The starting design is an 89-residue minibinder set against a PfkB family carbohydrate kinase from Bacillota. Its first helix lies along a largely hydrophobic surface of the target, its second strand pairs backbone to backbone with a target strand, and its second and third helices rest against a target helix.

Target sequence: MYYTITLNPAVDMLTKASNFSLGKLNRTQEAKYVVGGKGINISILLNNIGEKTKALGFVAGFTGYFIKSELDKLDIEHDFVETLGTTRINMKLTTDTETEINGQSSDVNSENISEFFEKLDVLTTEDVVFLSGNVIAGMEL

Starting binder sequence: GGGSEEDEEENKLMLEIMDYIKKNIVDKNDEDYTIVVNPHDVLKDKIKEVADKNGLELSDEEIKEIIKIALGDDGDDSKVVVFKRKKKN

All structures and outcomes here are computed, with each effect judged by a score for the predicted interface and none confirmed by experiment. Each trial mutates the best design so far, called the parent sequence, and is compared with it.

Trial 1 combines I17V and K46Y. In the binder's first helix, Ile17 sits among target Leu7, Phe116, Phe117 and Leu131; in its second, Lys46 touches target Tyr2 and forms a salt bridge with Glu51. The pair is inferior by the score. The shorter valine no longer reaches Phe117, and the tyrosine abandons the salt bridge for target Phe130. Either loss could be responsible.

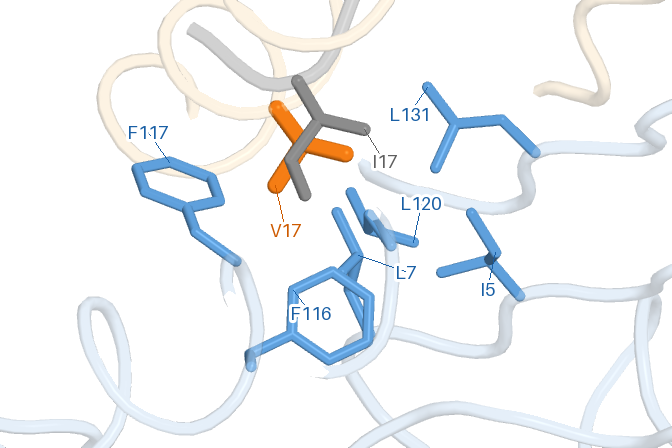
I17V, with the old side chain gray, the new one orange and target residues, including Leu7, Phe116 and Phe117, blue. Each close-up shows one of several predicted models, with close polar atoms joined by dashes; the text goes by what most predictions agree on, which may be fewer bonds.

Trial 2 makes I25M and L43I. The binder's first-helix Ile25 meets target Leu123 and Thr124, while its second-helix Leu43 meets target Ile42, Leu45, Leu46 and Phe130. The score is essentially unchanged, so the parent sequence stays. Methionine trades Thr124 for target Asp127 and Val129, and isoleucine loses Leu46. Both sites remain hydrophobic, which may be why the reshaping is tolerated.

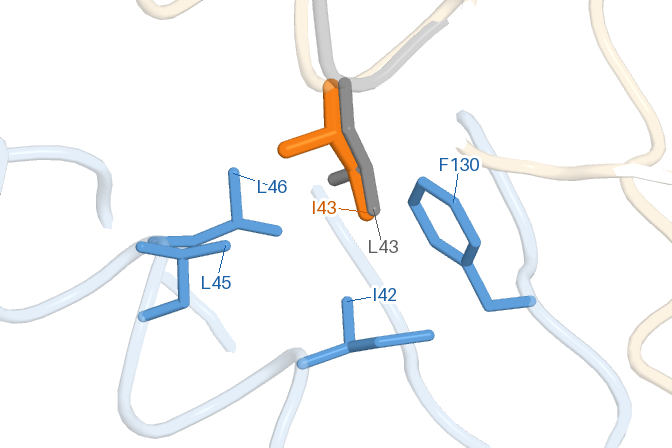
L43I beside target Ile42, Leu45, Leu46 and Phe130.

In trial 3, M18L and K22L alter the first helix, where binder Met18 lies against target Leu131, Met139 and Leu141, and binder Lys22 grazes Leu141. By the score, the variant is inferior. The leucine at 18 only brushes Leu131, and the one at 22 finds no lasting partner. A branched leucine may lack the reach of methionine, though the two mutations are not separated.

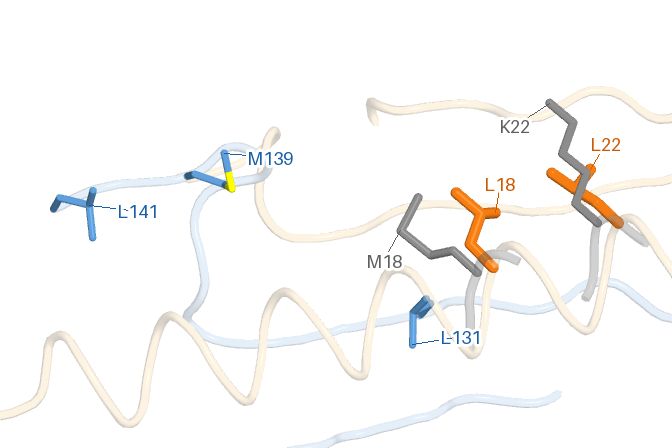
M18L and K22L with target Leu131, Met139 and Leu141.

Trial 4 pairs K22E, at the same marginal position, with S78F, in a binder loop where the serine's backbone hydrogen bonds to target Lys38. The result scores as inferior. Phenylalanine leans on target Lys38 and Ile42, but the hydrogen bond disappears, as does the backbone bond from binder Lys79 to target Gly133. The glutamate makes no stable contact. Possibly the bulky ring disturbs the start of the strand pairing.

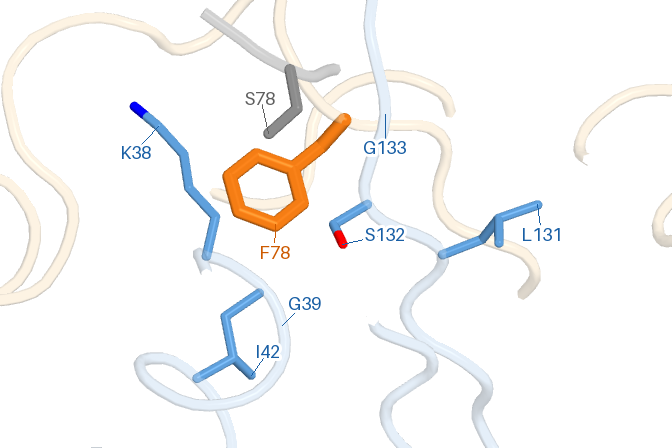
S78F near target Lys38, Ile42 and Gly133, with the old binder laid onto the new pose.

Trial 5 tries L13M with K46Y. Binder Leu13, in the first helix, contacts target Leu7, Phe58 and Ile113, and binder Lys46 holds its salt bridge to target Glu51. This design is inferior to the parent sequence by the score. Methionine loses Ile113, and tyrosine again moves to target Phe130. Two setbacks sharing K46Y cast suspicion on the missing charge pair, without isolating it.

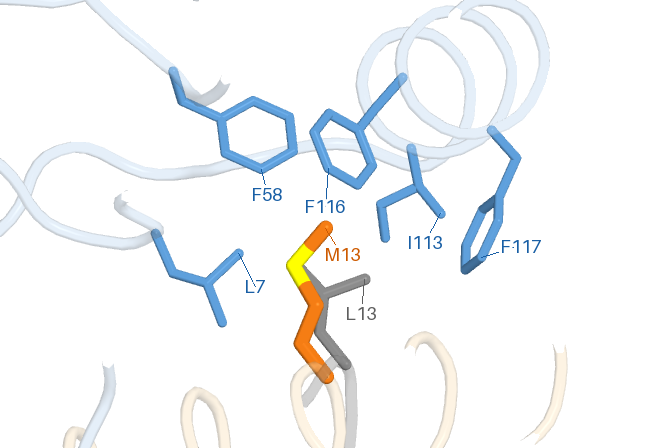
L13M among target Leu7, Phe58 and Ile113.

Trial 6 introduces M18W and V82W. Binder Met18 touches target Leu131, Met139 and Leu141, and Val82, in the binder's second strand, touches target Phe130. The score rates the combination inferior. The tryptophan at 18 gains a hydrogen bond to the backbone of target Glu140 but leaves Leu131, while the one at 82 shifts from Phe130 to target Val128. These rings may be too large to sit where the original side chains do.

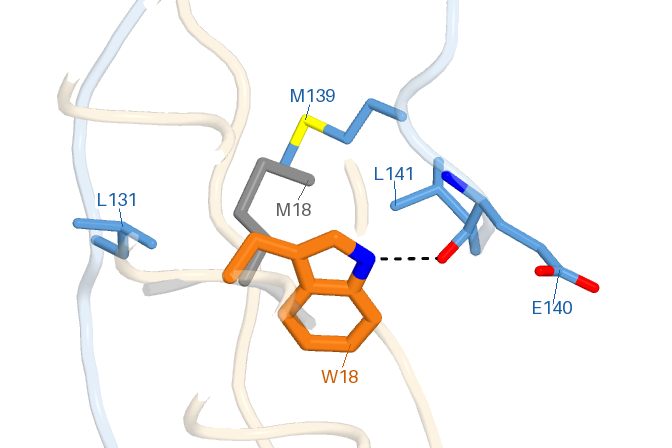
M18W with target Leu131, Met139, Glu140 and Leu141.

In trial 7, I17F changes the binder residue amid target Leu7, Phe116, Phe117 and Leu131, and K84V changes a second-strand lysine resting on target Val128. Together they are inferior by the score. Phenylalanine keeps the old partners and adds target Phe58, whereas valine scarcely reaches Val128. Crowding at 17 and thinner packing at 84 are both plausible causes.

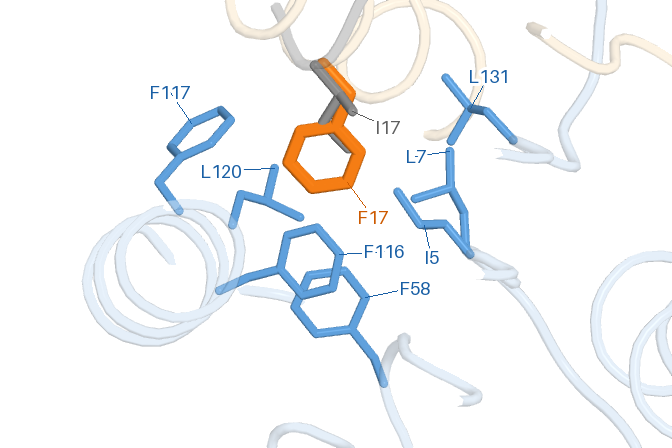
I17F among target Leu7, Phe58, Phe116, Phe117 and Leu131.

Trial 8 makes L15I and K79Y. The binder's first-helix Leu15 touches target Met139; its second-strand Lys79 lies on target Val135 and bonds to Gly133 through the backbone. The score holds about level, and neither mutation is kept. Isoleucine loses hold of Met139, while tyrosine preserves the lysine's contacts. A backbone bond needs no particular side chain, which probably explains the tolerance at 79.

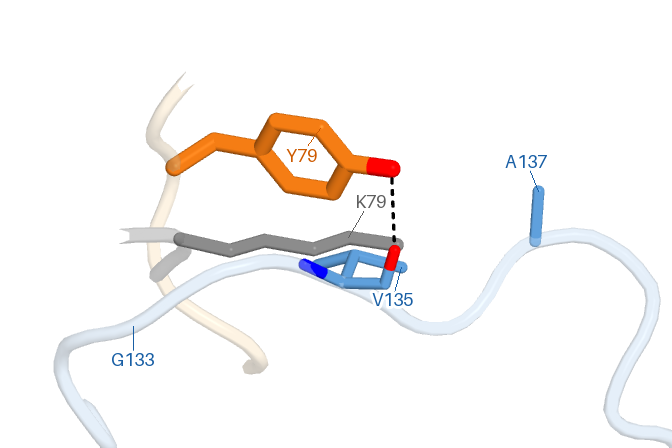
K79Y beside target Gly133, Val135 and Ala137.

Trial 9 joins L15F to K46H, replacing the binder's leucine on target Met139 and its lysine on target Tyr2 and Glu51. The outcome is inferior by the score. Phenylalanine extends to target Glu140 and Leu141, and histidine hydrogen bonds to Tyr2 and Glu51. Despite these additions the salt bridge is gone, and a mostly neutral histidine may be a poor substitute for lysine opposite a carboxylate.

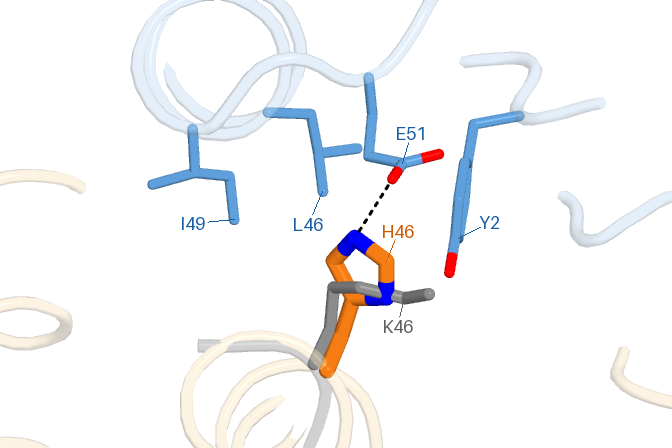
K46H with target Tyr2, Leu46, Ile49 and Glu51.

Trial 10 tests L15M and K84R, at binder positions touching target Met139 and Val128, respectively. The variant scores on a par with the parent sequence, which is retained. Each new side chain keeps its predecessor's partner, as might be expected when one hydrophobic residue replaces another and one long basic residue replaces another.

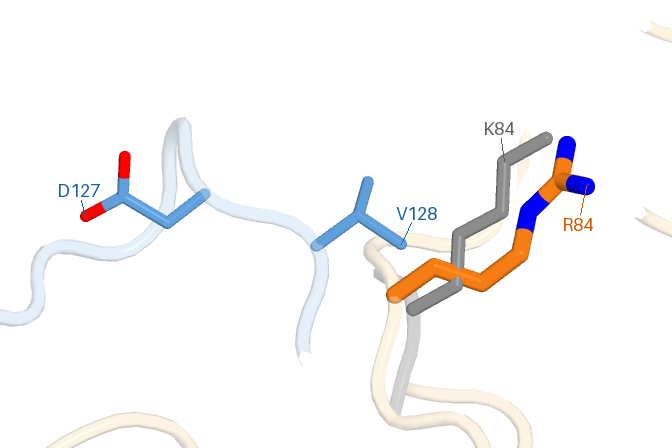
K84R beside target Asp127 and Val128.

Trial 11 brings in M14A and V80T. The binder's first-helix Met14 contacts target Leu7, Leu131, Gly133 and Val135, and its second-strand Val80 contacts target Lys38, Ile42, Phe130 and Ser132. The score hardly moves, and the parent sequence stands. Alanine touches only target Met139, while threonine keeps Phe130 and hydrogen bonds to Ser132. That bond might offset the lost packing, or the packing may matter less than it appears to.

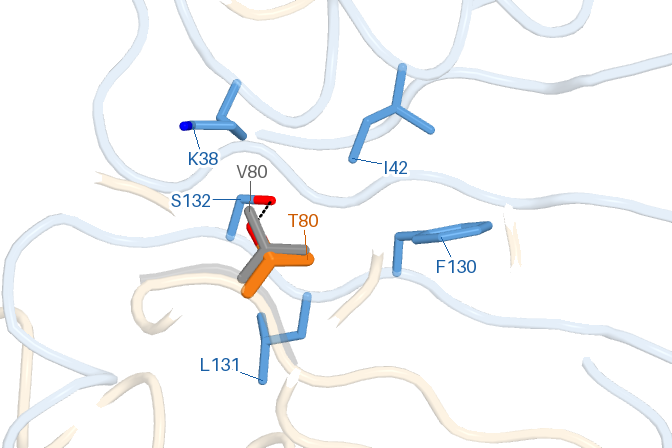
V80T among target Lys38, Ile42, Phe130 and Ser132.

In trial 12, M14F and L15Y replace that same methionine and the neighboring leucine on target Met139. The design is comparable by the score and is not adopted. Phenylalanine retains the methionine's partners and adds target Ser132, and tyrosine stays on Met139. Binder position 14 seems to accept very different sizes.

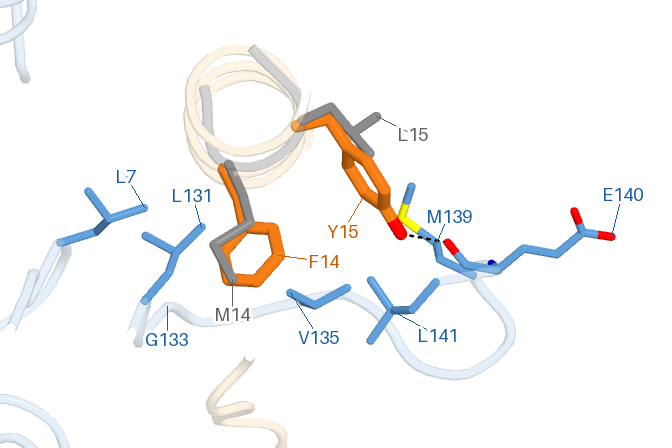
M14F and L15Y with target Leu7, Leu131, Val135 and Met139.

Trial 13 makes N11S alone. Asn11, in the binder's first helix, touches target Ile136 and hydrogen bonds to its backbone. The mutant is superior by the score and becomes the parent sequence. Serine bonds to the backbones of both target Asn134 and Ile136, and binder Glu10 gains a hydrogen bond to target Asn8. The short hydroxyl side chain likely fits this target loop more closely than the longer amide.

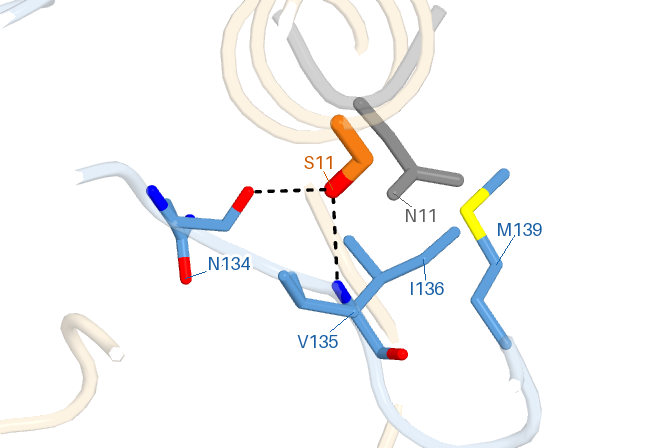
N11S beside target Asn134, Val135, Ile136 and Met139.

Trial 14 tests Y20V. The binder's first-helix Tyr20 lies against target Phe117 and Leu120 and hydrogen bonds to Asp121. By the score there is little difference, so tyrosine stays. Valine keeps the hydrophobic partners without the bond, suggesting that the tyrosine hydroxyl contributes little.

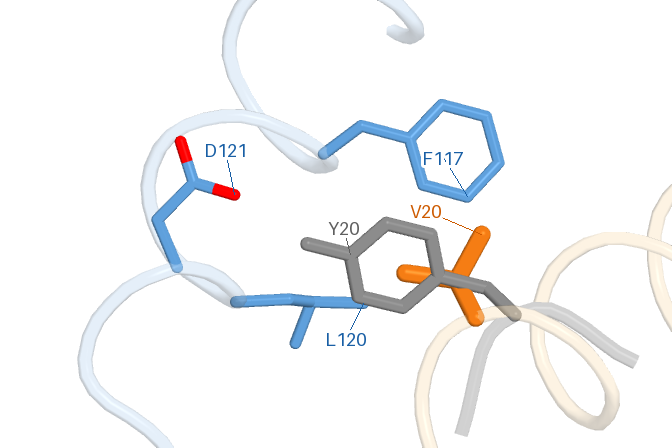
Y20V with target Phe117, Leu120 and Asp121.

Trial 15 makes V37L in a binder loop, where valine has no consistent contact with the target. The score is much the same, and the mutation is dropped. Leucine also fails to engage the target, the likely reason that so little changes.

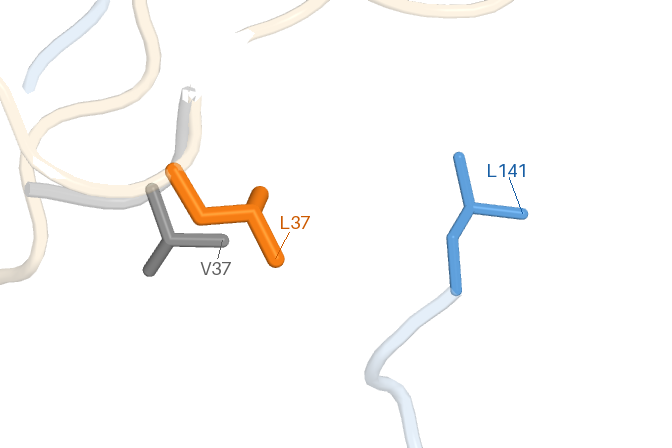
V37L and target Leu141.

Trial 16 applies I17F by itself, replacing the isoleucine among target Leu7, Phe116, Phe117 and Leu131. It proves inferior by the score. The ring adds target Ile5 and Phe58, but binder Leu13 loses Phe58 and binder Tyr20 loses its bond to target Asp121. This time the cost belongs to I17F, probably because the ring displaces its neighbors. A side chain can touch more of the target and still fit less well.

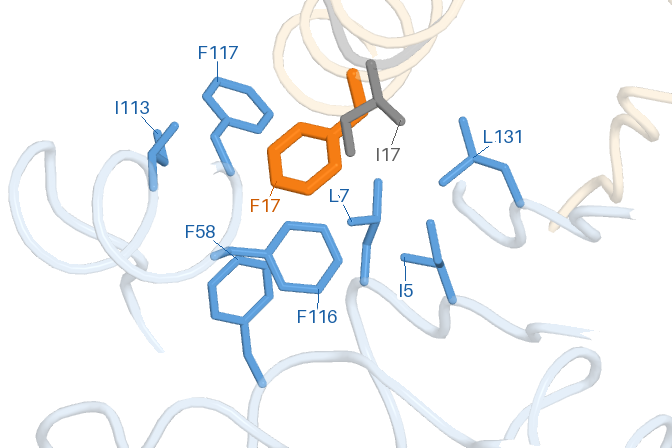
I17F surrounded by target Ile5, Leu7, Phe58, Phe116 and Phe117.

Trial 17 combines V37Y and I66V. Binder Val37 has no regular target partner, and Ile66, in the binder's third helix, just grazes target Leu45. The score finds the pair superior, and both mutations are carried forward. Tyrosine lightly touches target Leu141, and valine still grazes Leu45. Elsewhere, binder Ala70 meets target Asn41, and binder Asp74 forms a salt bridge with target Lys92. A small resettling of the binder may be responsible, but neither mutation can be credited alone.

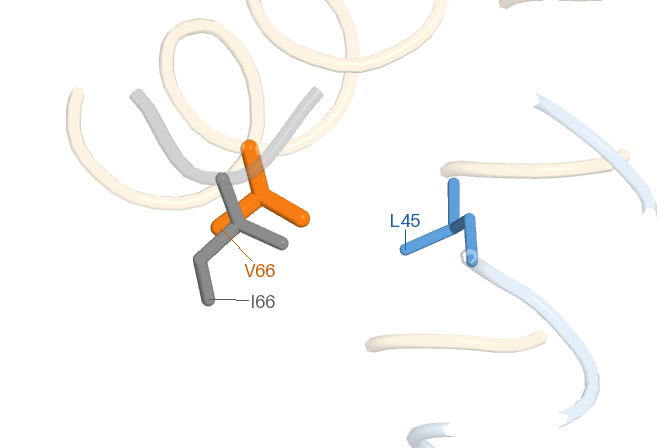
I66V beside target Leu45.

Trial 18 makes E10K and L71T. The binder's first-helix Glu10 touches target Leu7 and hydrogen bonds to the side chain and backbone of target Asn134; its third-helix Leu71 rests on target Ile42. The variant is far inferior by the score. Lysine merely touches target Asn8, and threonine only skims target Lys38, Asn41 and Ile42. Lysine cannot accept hydrogen bonds as a carboxylate does, and threonine offers less hydrophobic surface than leucine, so both may contribute.

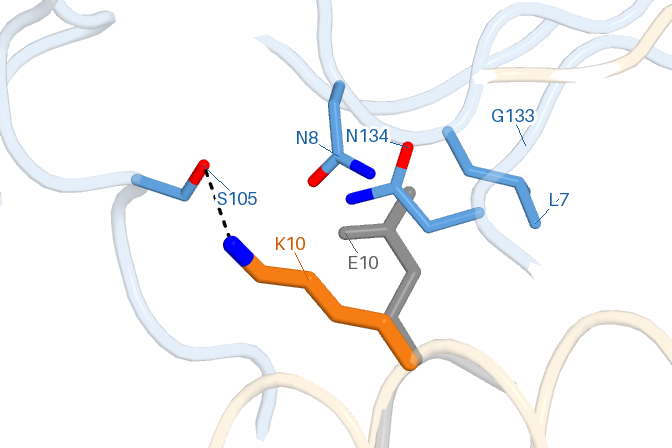
E10K among target Leu7, Asn8 and Asn134.

Trial 19 introduces D30P in a binder loop and T34E in its first strand, neither site being in regular contact with the target. This design is superior by the score and replaces the parent sequence. The new residues also stay off the interface. Binder Glu10 regains its bond to target Asn8, and binder Ile21 and Asn29 meet target Leu123 and Thr125, respectively, while the salt bridge to target Lys92 disappears. Proline might stiffen the loop, but the contacts offer no direct explanation.

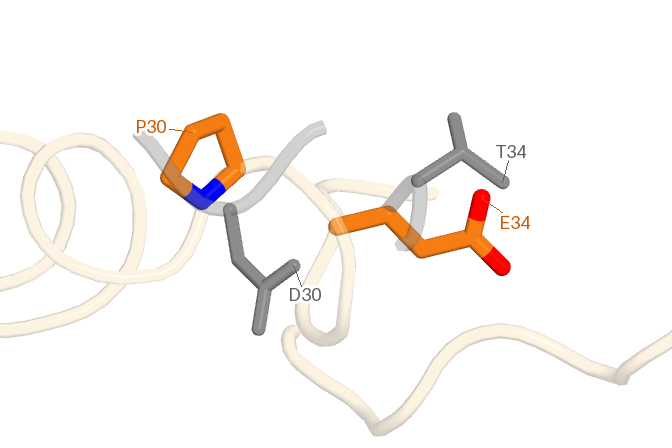
D30P and T34E, with no target residue close enough to be drawn.

The best design carries N11S, D30P, T34E, V37Y and I66V. It is far superior to the starting design by the score, and its interface is predicted with confidence.

Final binder sequence: GGGSEEDEEESKLMLEIMDYIKKNIVDKNPEDYEIVYNPHDVLKDKIKEVADKNGLELSDEEIKEVIKIALGDDGDDSKVVVFKRKKKN

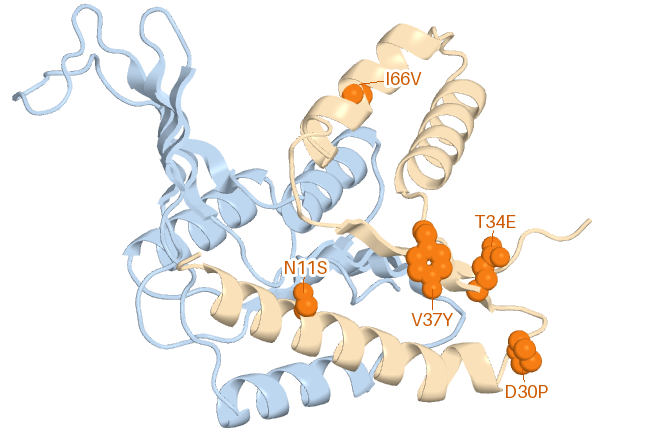
The final complex, with the target pale blue, the binder pale orange and side chains that differ from the start as orange spheres.

Against this target, the predictions favor a first helix that begins polar and continues hydrophobic. Binder Glu10 and a small Ser11 hydrogen bond to the target loop around Asn134, while binder Leu13, Ile17 and Met18 cover the nonpolar surface that includes target Leu7, Phe117 and Leu141. Isoleucine is the preferred size among those tried at 17. Binder residues 79 to 83 supply backbone pairing with target Val129 to Gly133. Aliphatic side chains at binder positions 43 and 71 meet target Ile42, and a positive lysine at 46 faces target Glu51. Binder Tyr37 with Val66, and Pro30 with Glu34, are favored as pairs, while positions 14, 15, 20 and 79 appear more permissive.

The predictions argue against phenylalanine at binder position 17. With less certainty, because the mutations come in pairs, they also discourage shortening that residue, replacing Lys46 or Met18, and placing large rings at 78 or 82. The combination they disfavor most is a reversed charge at 10 with a small polar residue at 71.